User: The target is an SCP domain-containing protein, or possibly one domain of it: MKMLRAIAVAVLSSACLGAAQPPSATGDFGAQTLALINSYRTSRGLAPLAANGTLKALARQHSQYQATRRHMSHDGFRHRSAQAKAAGLSIVCSENVGSGHLTPQQLFSGWRRSPGHNTNLLRPNLRYAGVSVVAGYSTFFACQ

The starting design is a nanobody: EVQLVESGGGLVQAGGSLRLSCVASGISPNLNNAAWYRQPPGNERDWVATIGKSKTFYADSVKGRFTVSRDNAKNTLYLQMNSLEPEDTATYYCWDYKRLIWGQGTLVTVSS

Co-folded model of the target and the binder:
């Protein structure tokens, strides 16, 4: 079992109107981020990842945890992987976290340019994923 | 600059077939690396099938039932959907990996 951890930090100065960017016109912020990740994986000859409701819910819970603590972490990663296994998926999972990104493109680009995060985007045996952003904190959680 | 327009959706009974088309138009509208996605009612948009330069990929839920293909002369992507199930009900979207753009979508409804 291979678990990679990476942290990308972006600090946004909150100005006047609001702290968080609304989702893109094409729908859910996480779903659009996953489409960008799949474009990247396909460009590298890797299979795209199918969305999974359990993995998205776990990603959302972790993004909320990070938002509550105002800090990025991989706390609870082993527990999330066990929950994926209990739902019929593999326990072999990978995770990226992030903060302060305003658009799916910014989030994807930040992960792509970070070597540890990029490794997780390109793991060849991943099959399913969920991406969620809560109050500017993001989680990509993907499993075989 | 490039637009993707899907067509061919409609109402079909379970076990039936539909063929979807996605036509790219505009400046240099090739679809060398493209995909079909779908959005079931009340759910997020999810990957269905990809056709690239040398490889095709299918989501587990559609393998053996759906076939993606491309006609480069017409800048058109196709999705042949066979043995349709009610769970295939969704709006189907074309995605261009190079330009990172979506089409407008075409609705497929599979009745039981």
């Amino acid at each position: 079992m291979k678990m990679l951890r990476a942290i990308a930090v972006a600090v946004l100065s909150s100005a006047c109107l609001g702290a968080a960017q609304p989702p893109s016109a094409t729908g859910d912020f996480g779903a659009q981020t996953l489409a960008l990740i799949n474009s990247y994986r396909t460009s590298r000859g890797l299979a795209p990842l199918a969305a999974n409701g359990t993995l998205k819910a776990l990603a959302r819970q972790h993004s909320q945890y990070q938002a509550t603590r105002r800090h990025m972490s991989h706390d609870g990663f082993r527990h999330r992987s066990a929950q994926a296994k209990a739902a019929g998926l593999s326990i072999v999972c990978s995770e990226n976290v992030g903060s302060g990104h305003l658009t799916p493109q910014q989030l994807f680009s930040g992960w792509r340019r970070s070597p540890g995060h990029n490794t997780n985007l390109l793991r060849p045996n991943l099959r399913y994923a969920g991406v969620s952003v809560v109050a500017g904190y993001s989680t990509f959680f993907a499993c075989q | 600059e490039v637009q993707l327009v899907e067509s061919g959706g409609g109402l079909v009974q379970a076990g039936g077939s539909l063929r979807l088309s996605c036509v790219a138009s505009g400046i240099s509208p090739n679809l060398n690396n493209a995909a079909w996605y779908r959005q079931p009612p009340g759910n997020e948009r999810d990957w269905v099938a990809t056709i690239g330069k040398s490889k095709t990929f299918y989501a587990d839920s559609v393998k053996g039932r759906f076939t993606v293909s491309r006609d480069n002369a017409k800048n058109t992507l196709y999705l042949q959907m066979n043995s349709l199930e009610p769970e295939d009900t969704a709006t189907y979207y074309c995605w261009d990996y190079k330009r990172l753009i979506w089409g407008q979508g075409t609705l497929v409804t599979v009745s039981s």

How does it sit on the target?

Model: Every structure and binding change here is computed, and none is an experimental measurement. Numbering is sequential along each chain rather than by an antibody scheme.

The nanobody's CDR3 residues Trp95, Tyr97 and Leu100, with framework Tyr37 and Trp102, lie along the target's helix from Gln32 to Thr42. CDR2 residues Lys55 and Phe57, with framework Asp46 and Trp47, meet the following target loop, Gly45 to Ala51. The binder's Glu44 and Asp60 form salt bridges with the target's Lys56 and Arg127, respectively.

User: What does the replacement K55P do in CDR2?

Model: It is predicted to bind more weakly. Lys55 hydrogen-bonds to the backbone of the target's Gly45, whereas the proline variant has no reliable pose. Proline cannot donate a hydrogen bond and restricts the backbone, and either could matter. The starting design remains the current lead.

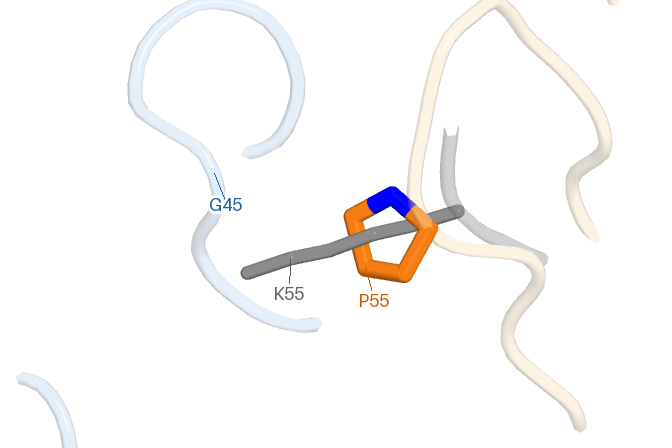
K55P beside the target's Gly45, with the old side chain gray, the new one orange and target residues blue. Here and below, any dashes link polar atoms that lie close in one sampled model; only those that persist from model to model count as bonds in the text.

User: What about F57T, also in CDR2?

Model: The prediction is weaker binding, so it is dropped. Phe57 rests against the target's Leu46, Ala47 and Pro48, but with threonine the model cannot settle on a placement. A small, polar side chain probably covers this nonpolar patch poorly.

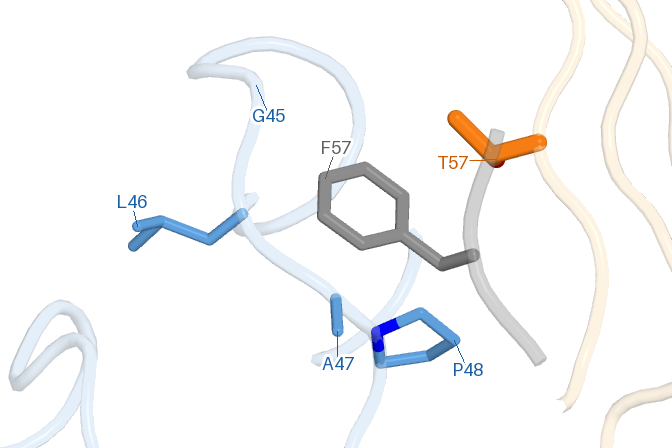
F57T with the target's Gly45, Leu46, Ala47 and Pro48.

User: And F57I?

Model: This too is predicted to bind more weakly and is set aside. Phenylalanine's contacts with the target loop give way to an uncertain pose. Isoleucine is nonpolar, which suggests that the patch also needs breadth or a flat ring.

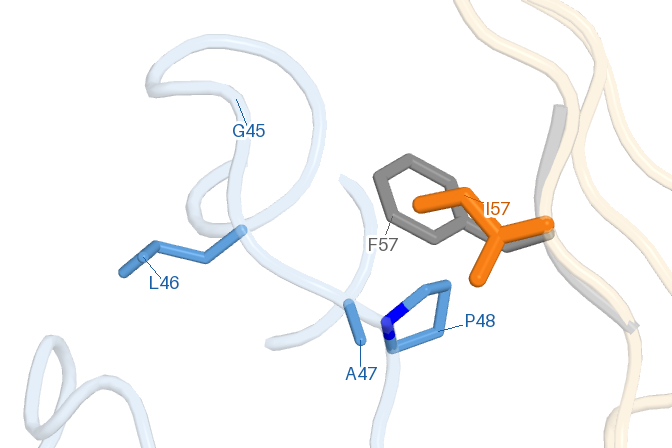
F57I, laid onto the earlier design's pose, with target residues Gly45 to Pro48.

User: How does G52A in CDR2 fare?

Model: It is predicted to bind much more tightly and becomes the current lead. Gly52 has no steady target contact, and Ala52 only grazes the target's Thr42. Elsewhere, the binder's Glu44 now lies against the target's Asp28. These contacts hardly explain so large a gain. Alanine may steady CDR2 by limiting its backbone freedom.

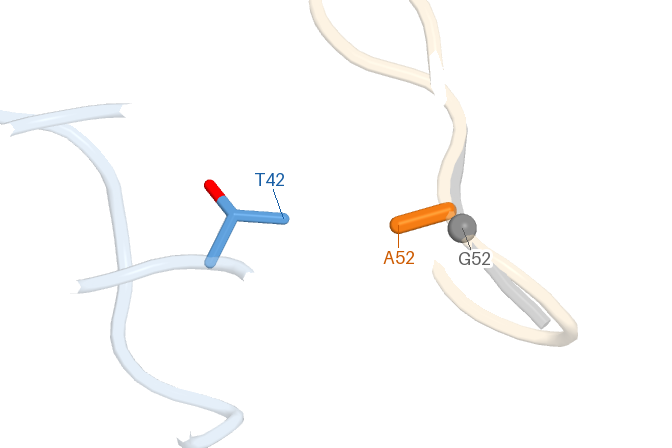
G52A beside the target's Thr42.

User: With Ala52 in place, what does Y97F do in CDR3?

Model: Predicted binding is about the same, so Tyr97 stays. Both rings lie against the target's Ser39 and Thr42, suggesting that the hydroxyl adds little. Nearby, the binder's Trp95 loses contact with the target's Leu36, while Trp102 trades the target's Ala35 for Thr26.

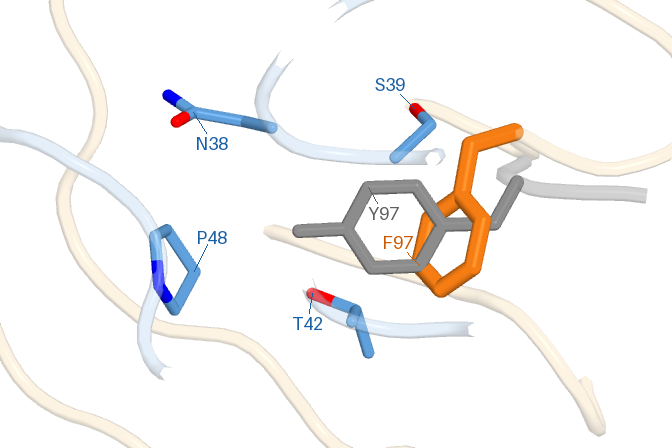
Y97F with the target's Asn38, Ser39, Thr42 and Pro48.

User: What comes of S54R in CDR2?

Model: The design is expected to bind about as before, and the replacement is not kept. Neither serine nor arginine makes a lasting contact with the target, so the added charge apparently finds no partner.

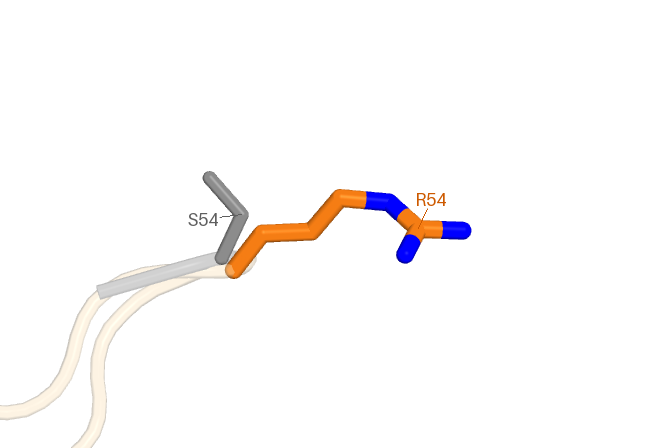
S54R, with no target residue close enough to be drawn.

User: And T50E, in the same loop?

Model: This step is predicted to bind much more weakly, so Thr50 stays. Threonine lightly brushes the target's Thr42 and Pro48, while glutamate leaves the complex without a dependable pose. A longer, charged side chain may be hard to fit against these uncharged residues.

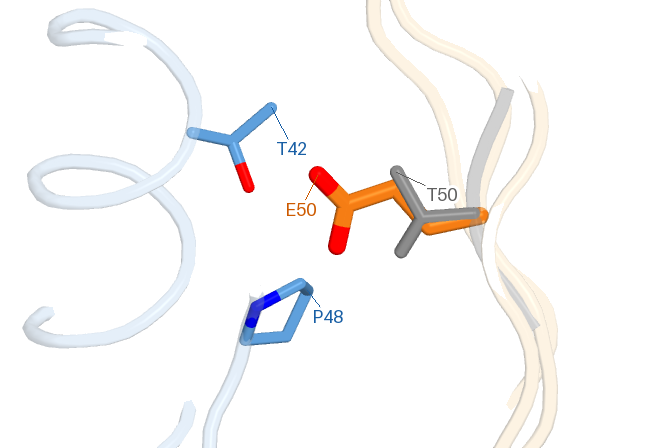
T50E, laid onto the earlier design's pose, with the target's Thr42 and Pro48.

User: What happens with W95L in CDR3?

Model: Much weaker binding is predicted, and the current lead stands. Trp95 presses against the target's Ala35 and Leu36 and hydrogen-bonds to Ser39. With leucine, no convincing pose emerges. Leucine lacks both the broad ring and its hydrogen-bond donor, so this step cannot tell which matters more.

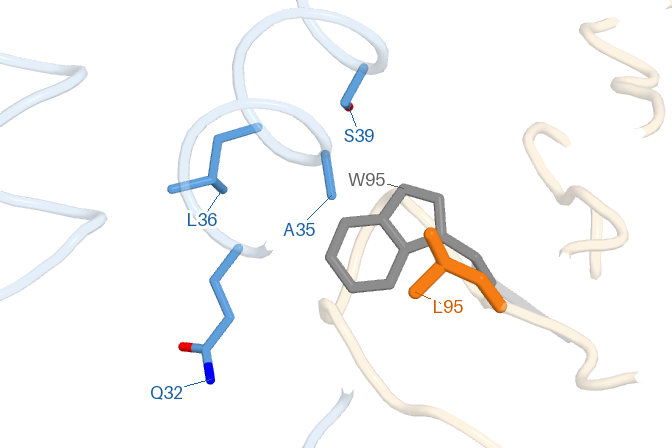
W95L with the target's Gln32, Ala35, Leu36 and Ser39.

User: How about L100I, further along CDR3?

Model: The variant is predicted to bind more weakly and is not carried forward. Both side chains touch the target's Leu36, so the contacts do not explain the loss. Isoleucine branches closer to the backbone and may fit less comfortably.

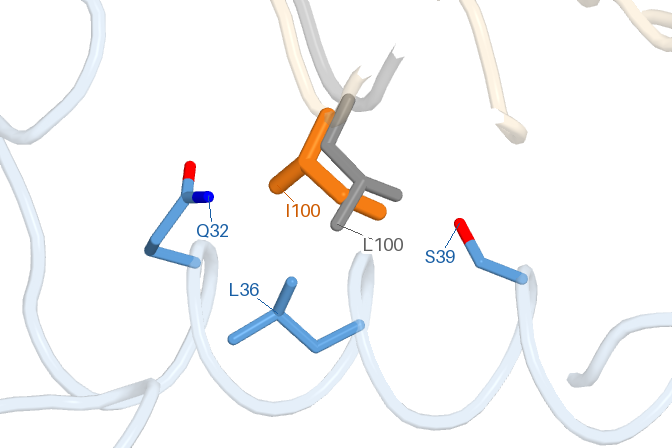
L100I with the target's Gln32, Leu36 and Ser39.

User: What does F57M do?

Model: It is predicted to bind much more weakly, so Phe57 remains. The ring's packing against the target's Leu46, Ala47 and Pro48 is replaced by a pose too uncertain to interpret. Methionine is long and nonpolar, but its flexible chain probably cannot stand in for a rigid, flat surface.

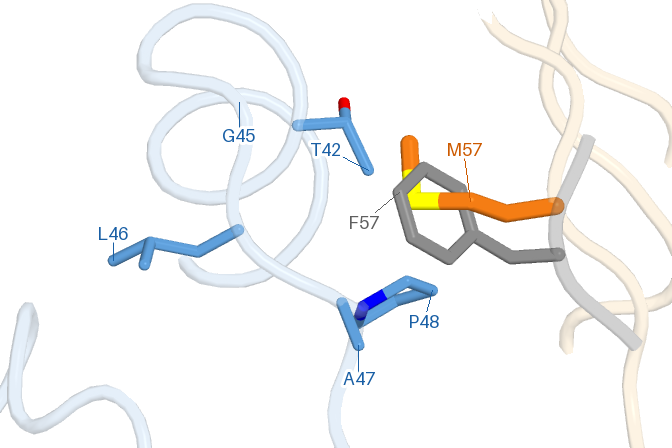
F57M with the target's Thr42 and Gly45 to Pro48.

User: And L100F?

Model: Binding is predicted to be much weaker, and Leu100 stays. Phenylalanine still meets the target's Leu36, though the binder's Glu44 loses its contact with the target's Asp28. That does little to explain the size of the drop. Together with the isoleucine result, it suggests that this spot is particular about leucine's shape.

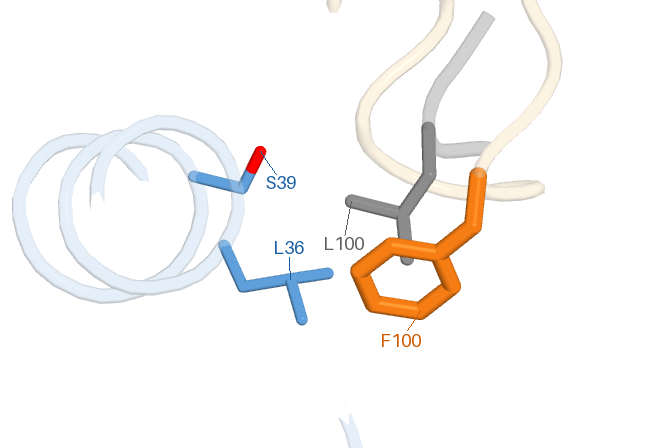
L100F with the target's Leu36 and Ser39.

User: What is the effect of F57W?

Model: It is predicted to bind more tightly, and the current lead now carries G52A+F57W. Tryptophan keeps phenylalanine's contacts with the target's Leu46, Ala47 and Pro48 and also reaches Thr42 and Gly45. The larger ring spans both helix and loop, which fits the idea that this patch favors a broad aromatic face.

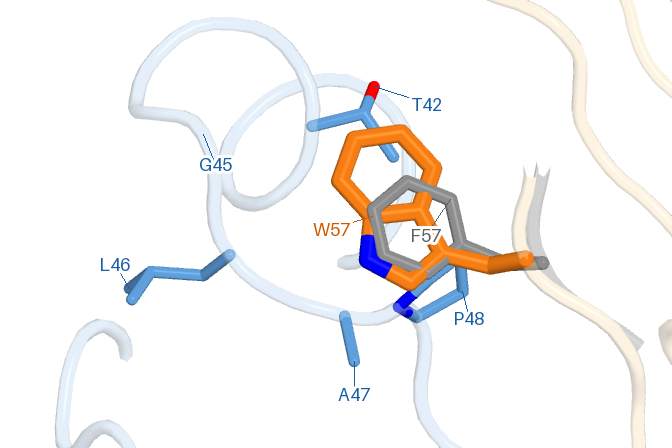
F57W with the target's Thr42 and Gly45 to Pro48.

User: What about N33R in CDR1?

Model: Much weaker binding is expected, so it is left out. Asn33 has no steady target contact, yet the arginine variant cannot be placed with confidence. No lost contact at this position accounts for that. Arginine might crowd the interface or disturb the neighboring binder loops.

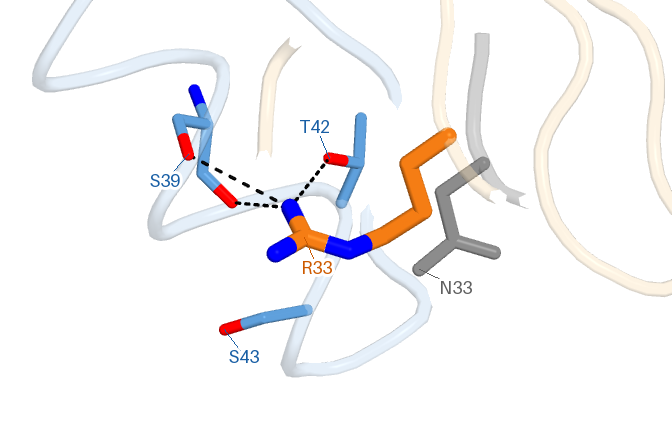
N33R with the target's Ser39, Thr42 and Ser43.

User: How does Y97D turn out?

Model: This replacement is predicted to bind much more tightly and joins the current lead. Tyr97 simply rests against the target's Ser39 and Thr42, whereas Asp97 hydrogen-bonds to both and still fits against Ser39. A short carboxylate is well suited to accepting bonds from two hydroxyls a helical turn apart. That probably explains the gain, since neither aromatic ring makes those bonds.

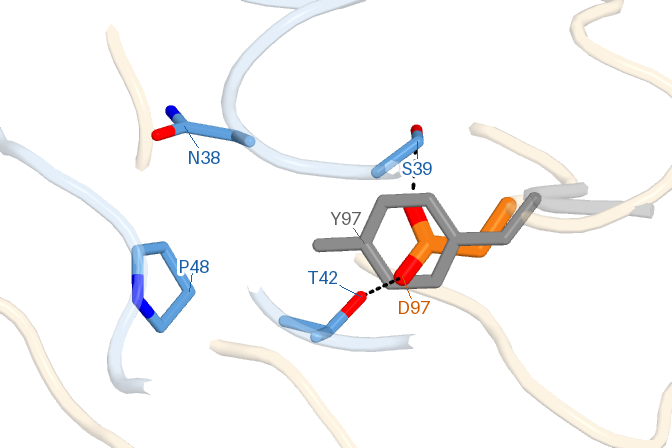
Y97D with the target's Asn38, Ser39, Thr42 and Pro48.

User: With Asp97 in place, what does W57I do?

Model: It is predicted to bind more weakly, so Trp57 is kept. Isoleucine holds on to the target's Ala47 and Pro48 but gives up Thr42, Gly45 and Leu46. The hydrogen bonds from the binder's Lys55 to the target's Gly45 and from Asp97 to the target's Thr42 also disappear. The large ring may therefore help keep other binder residues in position.

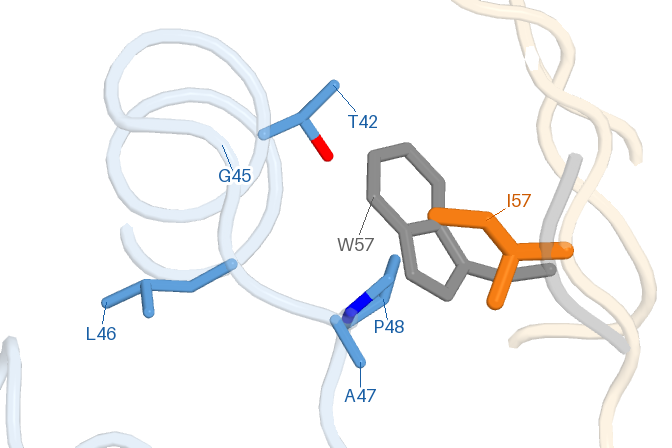
W57I with the target's Thr42 and Gly45 to Pro48.

User: Which design is best overall?

Model: The one carrying G52A+F57W+Y97D is predicted to bind much more tightly than the starting design, and its interface is modelled with confidence.

Its sequence is: EVQLVESGGGLVQAGGSLRLSCVASGISPNLNNAAWYRQPPGNERDWVATIAKSKTWYADSVKGRFTVSRDNAKNTLYLQMNSLEPEDTATYYCWDDKRLIWGQGTLVTVSS

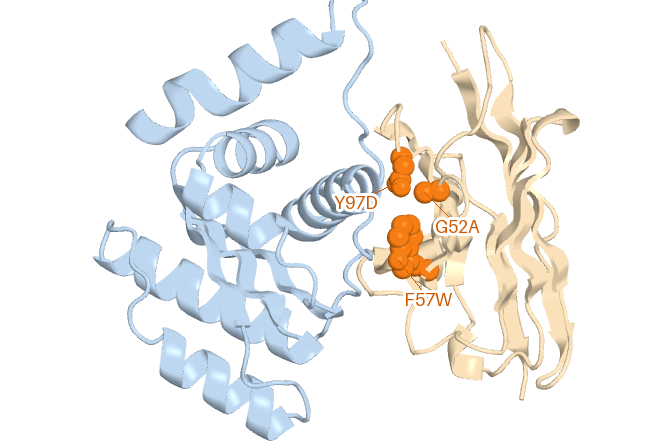
The whole final complex, with the target pale blue, the binder pale orange and the side chains that differ from the start as orange spheres.

User: What does this target want from a binder?

Model: The predictions favor nonpolar packing with well-placed hydrogen bonds along the target's helix and the loop after it. On the helix, that means tryptophan at binder position 95, leucine at 100, and aspartate at 97 to pair with the target's Ser39 and Thr42. On the loop, they favor a broad aromatic ring at binder position 57, with tryptophan ahead of phenylalanine, and keeping Lys55 for its bond to the target's backbone. Alanine is preferred to glycine at 52, although it hardly touches the target.

The framework contacts of Tyr37, Glu44, Asp46, Trp47, Asp60 and Trp102 are present in both the starting and final designs, but no step tests their worth.

The predictions argue against threonine, isoleucine or methionine at binder position 57, proline at 55, leucine at 95, and isoleucine or phenylalanine at 100. They also disfavor glutamate at 50 and arginine at 33, even though the original residues there make little or no target contact. Arginine at 54 is tolerated but brings no predicted gain.